# Shaping a minibinder against signal peptidase I

Our target is signal peptidase I from Cyanophyceae: MRLIHPKGQQVIRKSLWDTLWIAGPGICLWLALRWIAPINTVPSASMEPTIKAGSRVLVNRLYYRGEVNPERGDVVVFDSGFRMDREPVMFTKRVVAIPGDRVAIISGELLVNNRAIAEDYATVSNDDFAEVTIPEGHYFLMGDNRNNSYDSRFLGVISRSQIEGRVSRLLSFDKSFFASPNQSDG

We start from this 68-residue minibinder: MSFSRALYERLKEARKAGLDPEETPVRLFRDLRQEYKERGIESEDLEDFSDDPSDSDNFRKFLLLHMM

Nothing here is measured at the bench; every structure and every effect on binding is a computed prediction.

## Helices 1 and 3 and the target's aromatic surface

We begin with Arg5→His/Leu63→Asp, and the binder's predicted hold on the target becomes far looser. Binder Leu63, on helix 3, normally rests against target Phe82 and Tyr150, while Arg5, on helix 1, only grazes target Asn147. The variant cannot be placed reliably on the target. A carboxylate is costly to bury between aromatic rings, so I suspect Asp63, although the two mutations are not separated. The starting sequence remains our working design.

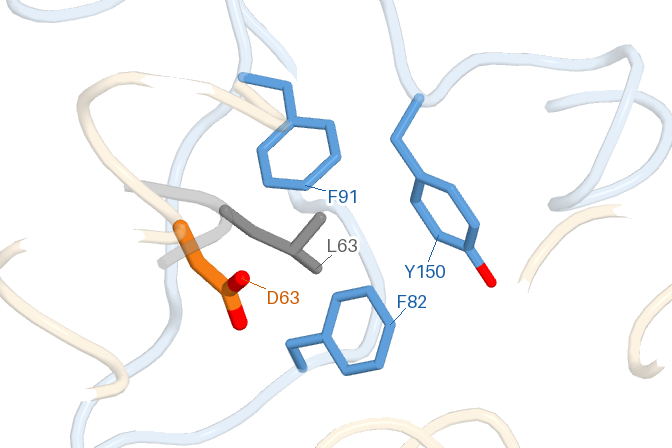
Leu63→Asp beside target Phe82, Phe91 and Tyr150, with the old side chain in gray, the new one in orange and target residues in blue. The close-ups each come from a single predicted structure, whose polar contacts are dashed; a bond that most other predictions lack is treated as absent in the text.

The next variant, Arg60→Phe/Met68→Phe, is predicted to behave much like the working design, so we do not keep it. Position 60 on helix 3 leans on target Phe82 with either side chain. At the binder's tail, Phe68 keeps the backbone hydrogen bonds to target Ser44 and Ser46, adds one to Lys93, and trades Val89 for Tyr150 while staying on Phe91. Binder Arg15 gains target Phe154, but Leu63 loses Phe82, so gains and losses may cancel.

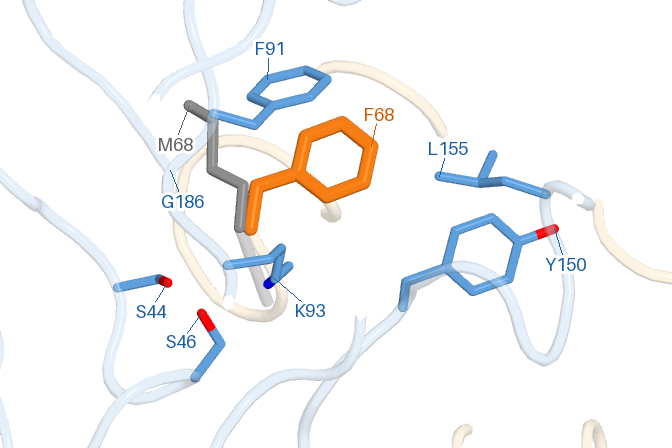
Met68→Phe with target residues including Ser44, Ser46, Phe91, Lys93 and Tyr150.

With Asp48→Gln/Arg60→Trp in place, we expect about the same binding, and the working design stands. Binder loop residue 48 loses a faint touch with target Pro181. The broad ring of Trp60 reaches target Phe91 as well as Phe82, but binder Leu63 again comes off Phe82. A larger side chain seems only to redistribute the packing.

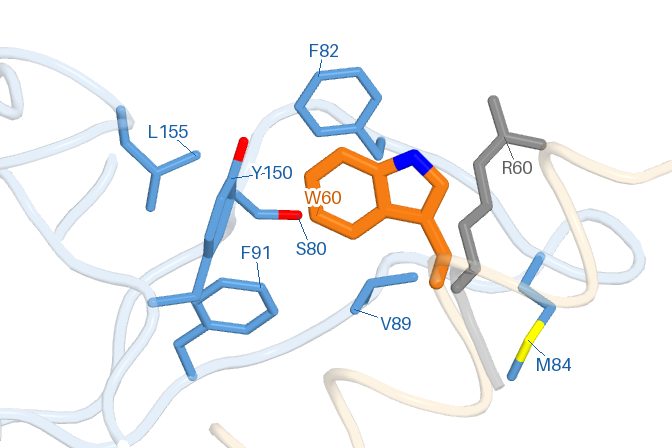
Arg60→Trp with target residues including Phe82, Met84, Val89 and Phe91.

For Arg15→Asp/His66→Gln, the prediction is weakened binding, and we leave both mutations behind. Binder Arg15, on helix 1, forms a salt bridge with target Asp127, bonds to the backbone of Asp128 and lies against Phe129. Binder His66, on helix 3, bonds through its backbone to target Asn148. The variant has no dependable pose, but facing Asp127 with another negative charge is a plausible cause.

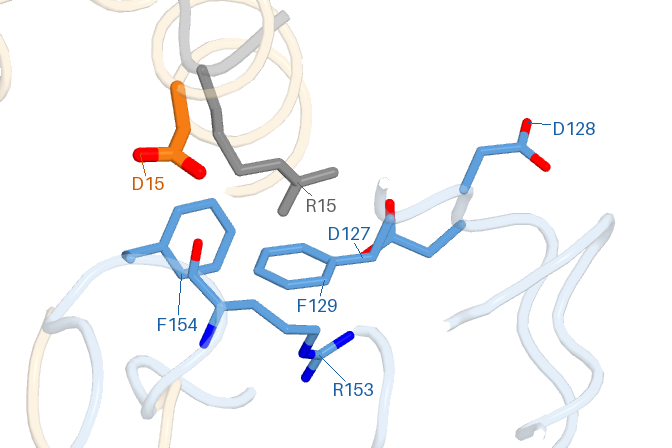
Arg15→Asp laid onto the earlier design's pose, with target Asp127, Asp128, Phe129, Arg153 and Phe154.

Put simply, Arg5→Ser/Leu63→Val is predicted to leave the binder sticking about as before, and it is not adopted. Ser5 has no stable partner. Val63 still meets target Phe82 and Tyr150 and adds Phe91, which suggests that a smaller hydrophobic residue is enough. Elsewhere, binder Met68 gains target Pro43 and Lys93, while binder Tyr8 loses its bond to Asp127 and Met67 leaves Asn148.

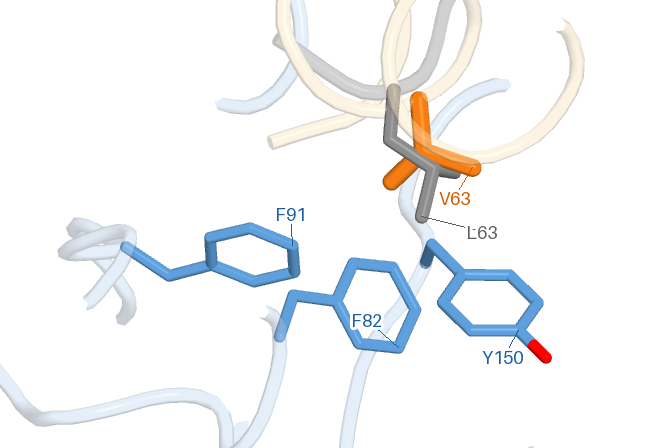
Leu63→Val with target Phe82, Phe91 and Tyr150.

Now take Lys16→Ala/Arg60→Glu: the computed hold is neither tighter nor looser, so nothing carries forward. Binder Lys16, on helix 1, has only a glancing contact with target Asp128 to lose. Glu60 lies against target Phe82 just as arginine does, so charge appears to matter little there in this pose. Binder Phe59 picks up Phe82, and Leu64 lets go of target Met84.

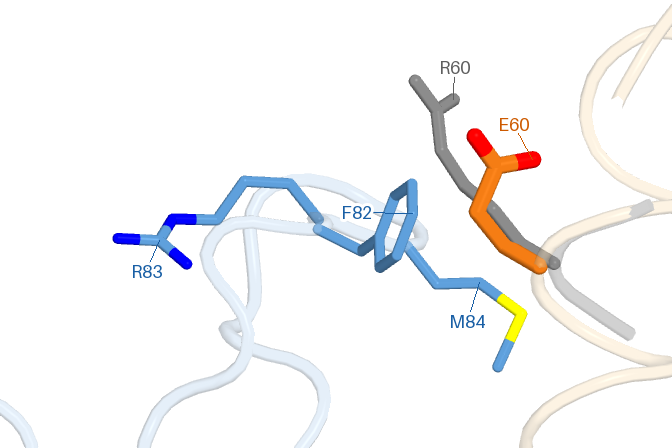
Arg60→Glu with target Phe82, Arg83 and Met84.

The variant Arg60→Asp/Leu63→Gly is modelled as a severely compromised binder, and we drop it. Both original residues touch target Phe82, Leu63 also covers Tyr150, and without them no convincing pose emerges. Glycine removes the hydrophobic side chain and tends to destabilize helices. Since glutamate is tolerated at 60, position 63 is the likelier cause, though aspartate is a poor helix former too.

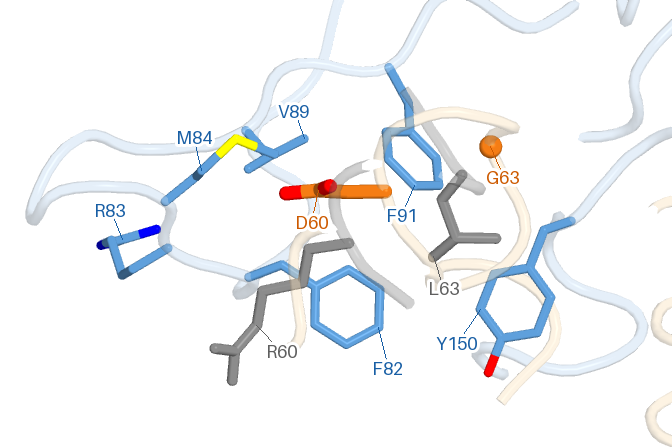
Arg60→Asp/Leu63→Gly laid onto the earlier design's pose, with target residues including Phe82, Phe91 and Tyr150.

With Tyr8→Phe/Leu64→Gln in place, the binder is expected to bind far better, and this becomes the working design. Binder Tyr8, on helix 1, hydrogen-bonds to target Asp127, Arg153 and the backbone of Arg146, and touches Asn147, Arg153 and Phe154. Phe8, lacking the hydroxyl, settles against Tyr150 and Phe154. On helix 3, Gln64 keeps target Pro43, gives up Met84 and forms a backbone-to-backbone hydrogen bond with Ser44.

Notice that the whole pose shifts. Binder Arg5 takes over the salt bridge to target Asp127 from Arg15, which moves to target Leu155. Binder Lys12 also leaves Asp127, and Leu11 swaps target Phe154 for Phe82. The new seating may suit the aromatic surface better, but we cannot credit either mutation alone.

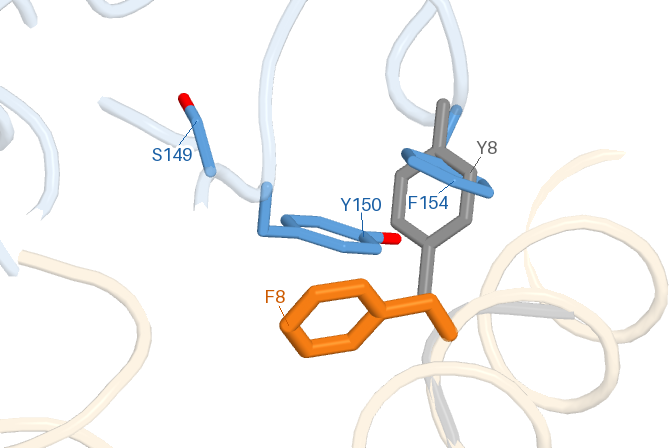
Tyr8→Phe with the old binder laid onto the new pose, beside target Ser149, Tyr150 and Phe154.

## The binder's loop and tail, and the target's 82–91 stretch

For Pro21→Ser/Leu63→Phe, the computed call is weaker binding than the new working design, which we retain. Binder loop residue Pro21 shares a backbone hydrogen bond with target Arg83, whereas Ser21 makes no lasting contact. Perhaps proline's rigid ring holds the loop in shape. Phe63 keeps leucine's current partners, target Met84, Val89 and Phe91, and adds Phe82. Despite gains at binder Phe8 and Lys12, Leu11 loses target Phe82 and Glu22 loses Met84, so crowding is another possibility.

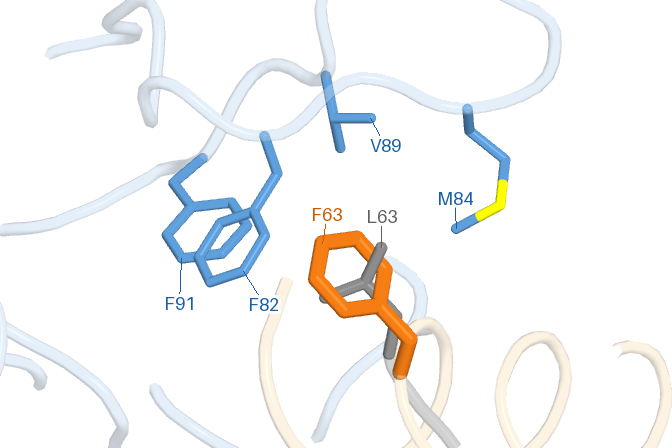
Leu63→Phe with target Phe82, Met84, Val89 and Phe91.

In plain terms, Ser4→Ala/Val26→Ile is predicted to make the binder stick more tightly, and both mutations join the working design. Neither position, on helix 1 and helix 2 respectively, touches the target consistently on either side of this step, so contacts do not explain the gain. Both new residues favor helices more than the old ones do, which might steady the fold.

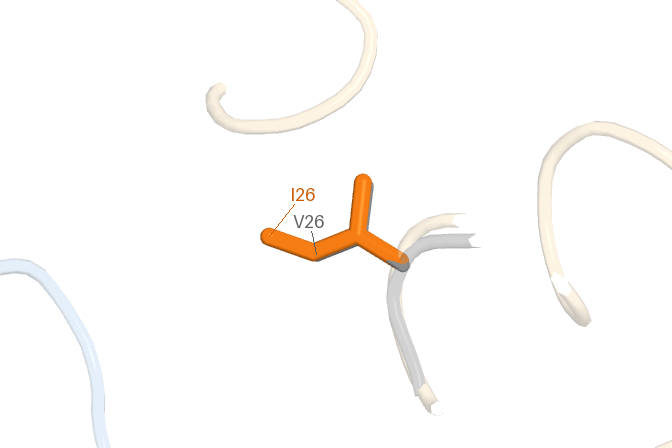
Val26→Ile, with no target residue near enough to be drawn.

Our next change is Gln64→His/Leu65→Val, and the predicted hold is looser, so we pass on it. His64 preserves the contact with target Pro43 and the backbone bond to Ser44. Val65, like leucine, merely brushes target Ser44 and Ala45. The contacts offer no explanation, though a beta-branched valine could unsettle the end of helix 3.

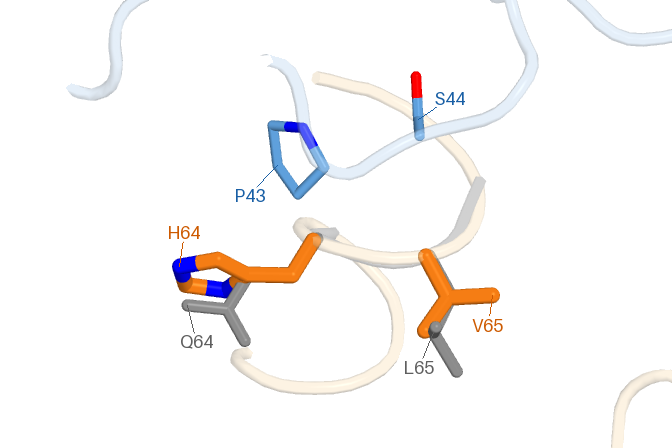
Gln64→His/Leu65→Val with target Pro43 and Ser44.

The variant Glu22→Asp/Gln64→Tyr is computed to be a poorer binder and is set aside. Binder Glu22 lies along target Arg83 and Met84 and hydrogen-bonds to the backbone of Asp85 and Arg86, despite the like charge on Asp85. Aspartate, one carbon shorter, only skims Arg83. Tyr64 stays on target Pro43 but loses the Ser44 bond. Binder Leu11 also cedes target Phe82 to Phe59, and new contacts from binder Glu9 and Lys12 apparently fail to compensate.

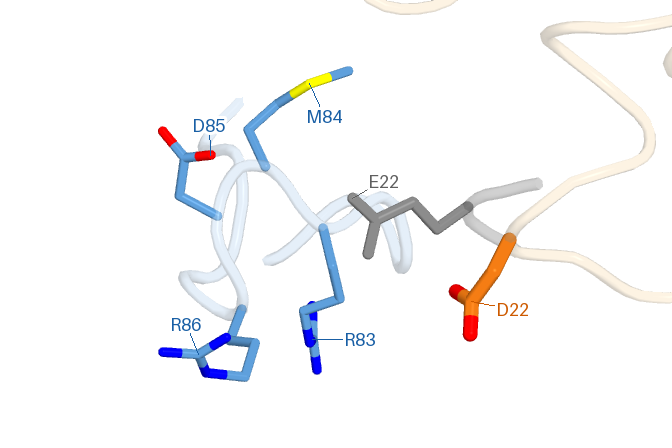
Glu22→Asp with target Arg83, Met84, Asp85 and Arg86.

With Gln64→Tyr/Met68→Glu in place, predicted binding is about the same, and the working design is unchanged. Tyr64 again lacks the bond to target Ser44. Glu68 retains methionine's contacts with target Pro43, Val89 and Phe91 but loses a backbone bond to Thr92, while binder Leu63 gains Phe82. Because Tyr64 is tolerated here, Asp22 looks like the main problem in the previous step, unless Glu68 is masking a cost.

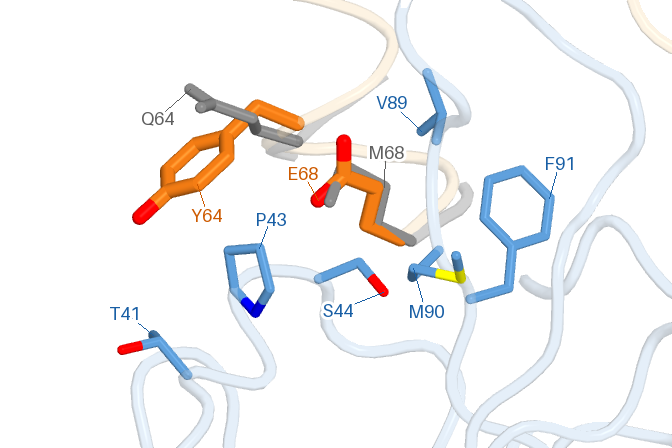
Gln64→Tyr/Met68→Glu with target residues including Pro43, Ser44, Val89 and Phe91.

## Helix 1 and the target's 150–155 stretch

For Arg15→His/Pro53→Asp, the prediction is improved binding, and we carry both forward. His15 does what arginine does, resting on target Leu155 and bonding to its backbone. Binder loop position 53 has no persistent target contact in either form. The contacts leave this gain unexplained; the more negative net charge or altered loop behavior might contribute.

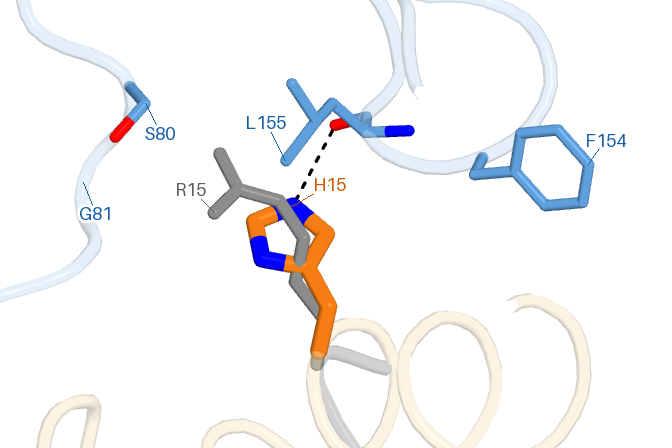
Arg15→His with target Ser80, Gly81, Phe154 and Leu155.

Simply stated, Phe8→Val/Glu22→Asp is predicted to make the binder stick far less tightly, so it is discarded. Val8 still touches target Tyr150 and Phe154, but its helix 1 neighbors suffer: Leu11 loses Tyr150, Lys12 loses Phe154, and His15 loses its bond to target Leu155. Asp22 again gives up the grip on target residues 83–86, keeping just a faint touch on Arg83. Two anchors probably weaken together.

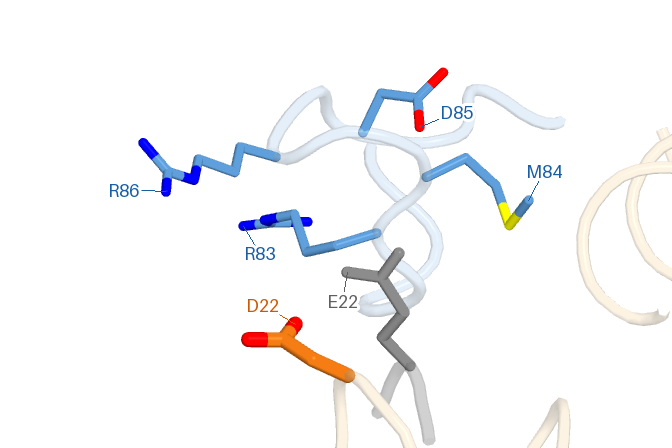
Glu22→Asp beside target Arg83, Met84, Asp85 and Arg86.

Now consider Phe8→Val/Met68→Gln: the modelled hold is far looser, and the working design stays. Gln68 preserves methionine's contacts and adds a hydrogen bond to the backbone of target Met90. Val8, however, keeps only target Tyr150, binder Leu11 loses that residue, and His15 leaves Leu155 altogether, despite new contacts from binder Ala4, Lys12 and Leu63. Two large losses share Val8, which suggests that the phenyl ring seats helix 1, although valine is never tested alone.

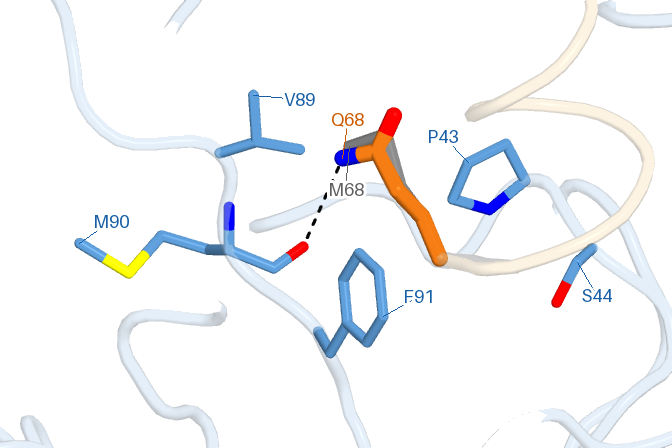
Met68→Gln with target Pro43, Ser44, Val89, Met90 and Phe91.

## The interface as a whole

The best design carries Ser4→Ala/Tyr8→Phe/Arg15→His/Val26→Ile/Pro53→Asp/Leu64→Gln. It is predicted to bind far better than the start, with a confidently modelled interface.

Here is its sequence: MSFARALFERLKEAHKAGLDPEETPIRLFRDLRQEYKERGIESEDLEDFSDDDSDSDNFRKFLQLHMM

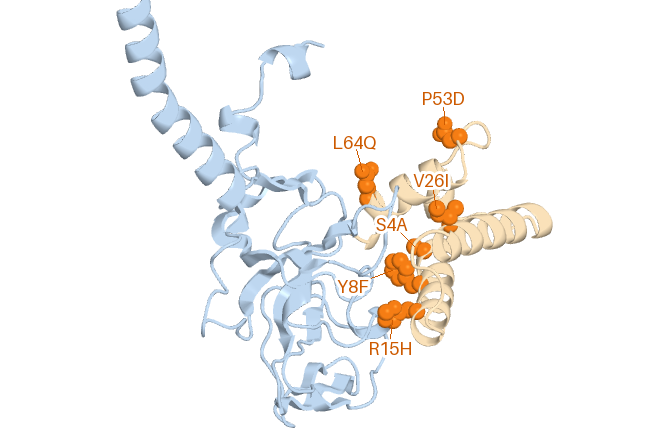
The whole final complex, with the target in pale blue, the binder in pale orange and side chains that differ from the start as orange spheres.

So what does this target want? The predictions favor hydrophobic cover for its aromatic surface. Binder Phe8 lies on target Tyr150 and Phe154, while Leu11 and Met67 each bridge target Phe82 and Tyr150. A medium-sized aliphatic residue at binder position 63 fits target Met84, Val89 and Phe91, and in the final model binder Ile26, Phe59 and Arg60 also gather around Met84.

Around that core, the favored design uses polar groups with enough reach. Binder Glu22, beside Pro21, bonds to the target's loop backbone, and Arg5 and Arg60 pair with target Asp127 and Asp85, respectively. Binder His15 holds target Leu155, and Gln64 meets Pro43 and Ser44. Position 68 appears more forgiving.

The predictions argue against aspartate or glycine at binder position 63, shrinking Phe8 to valine, and shortening Glu22. Each warning is inferred from paired mutations, and the one at 63 comes from the earlier pose. Extra aromatic bulk at 60, 63 or 68 brings no predicted gain in the pairs tried.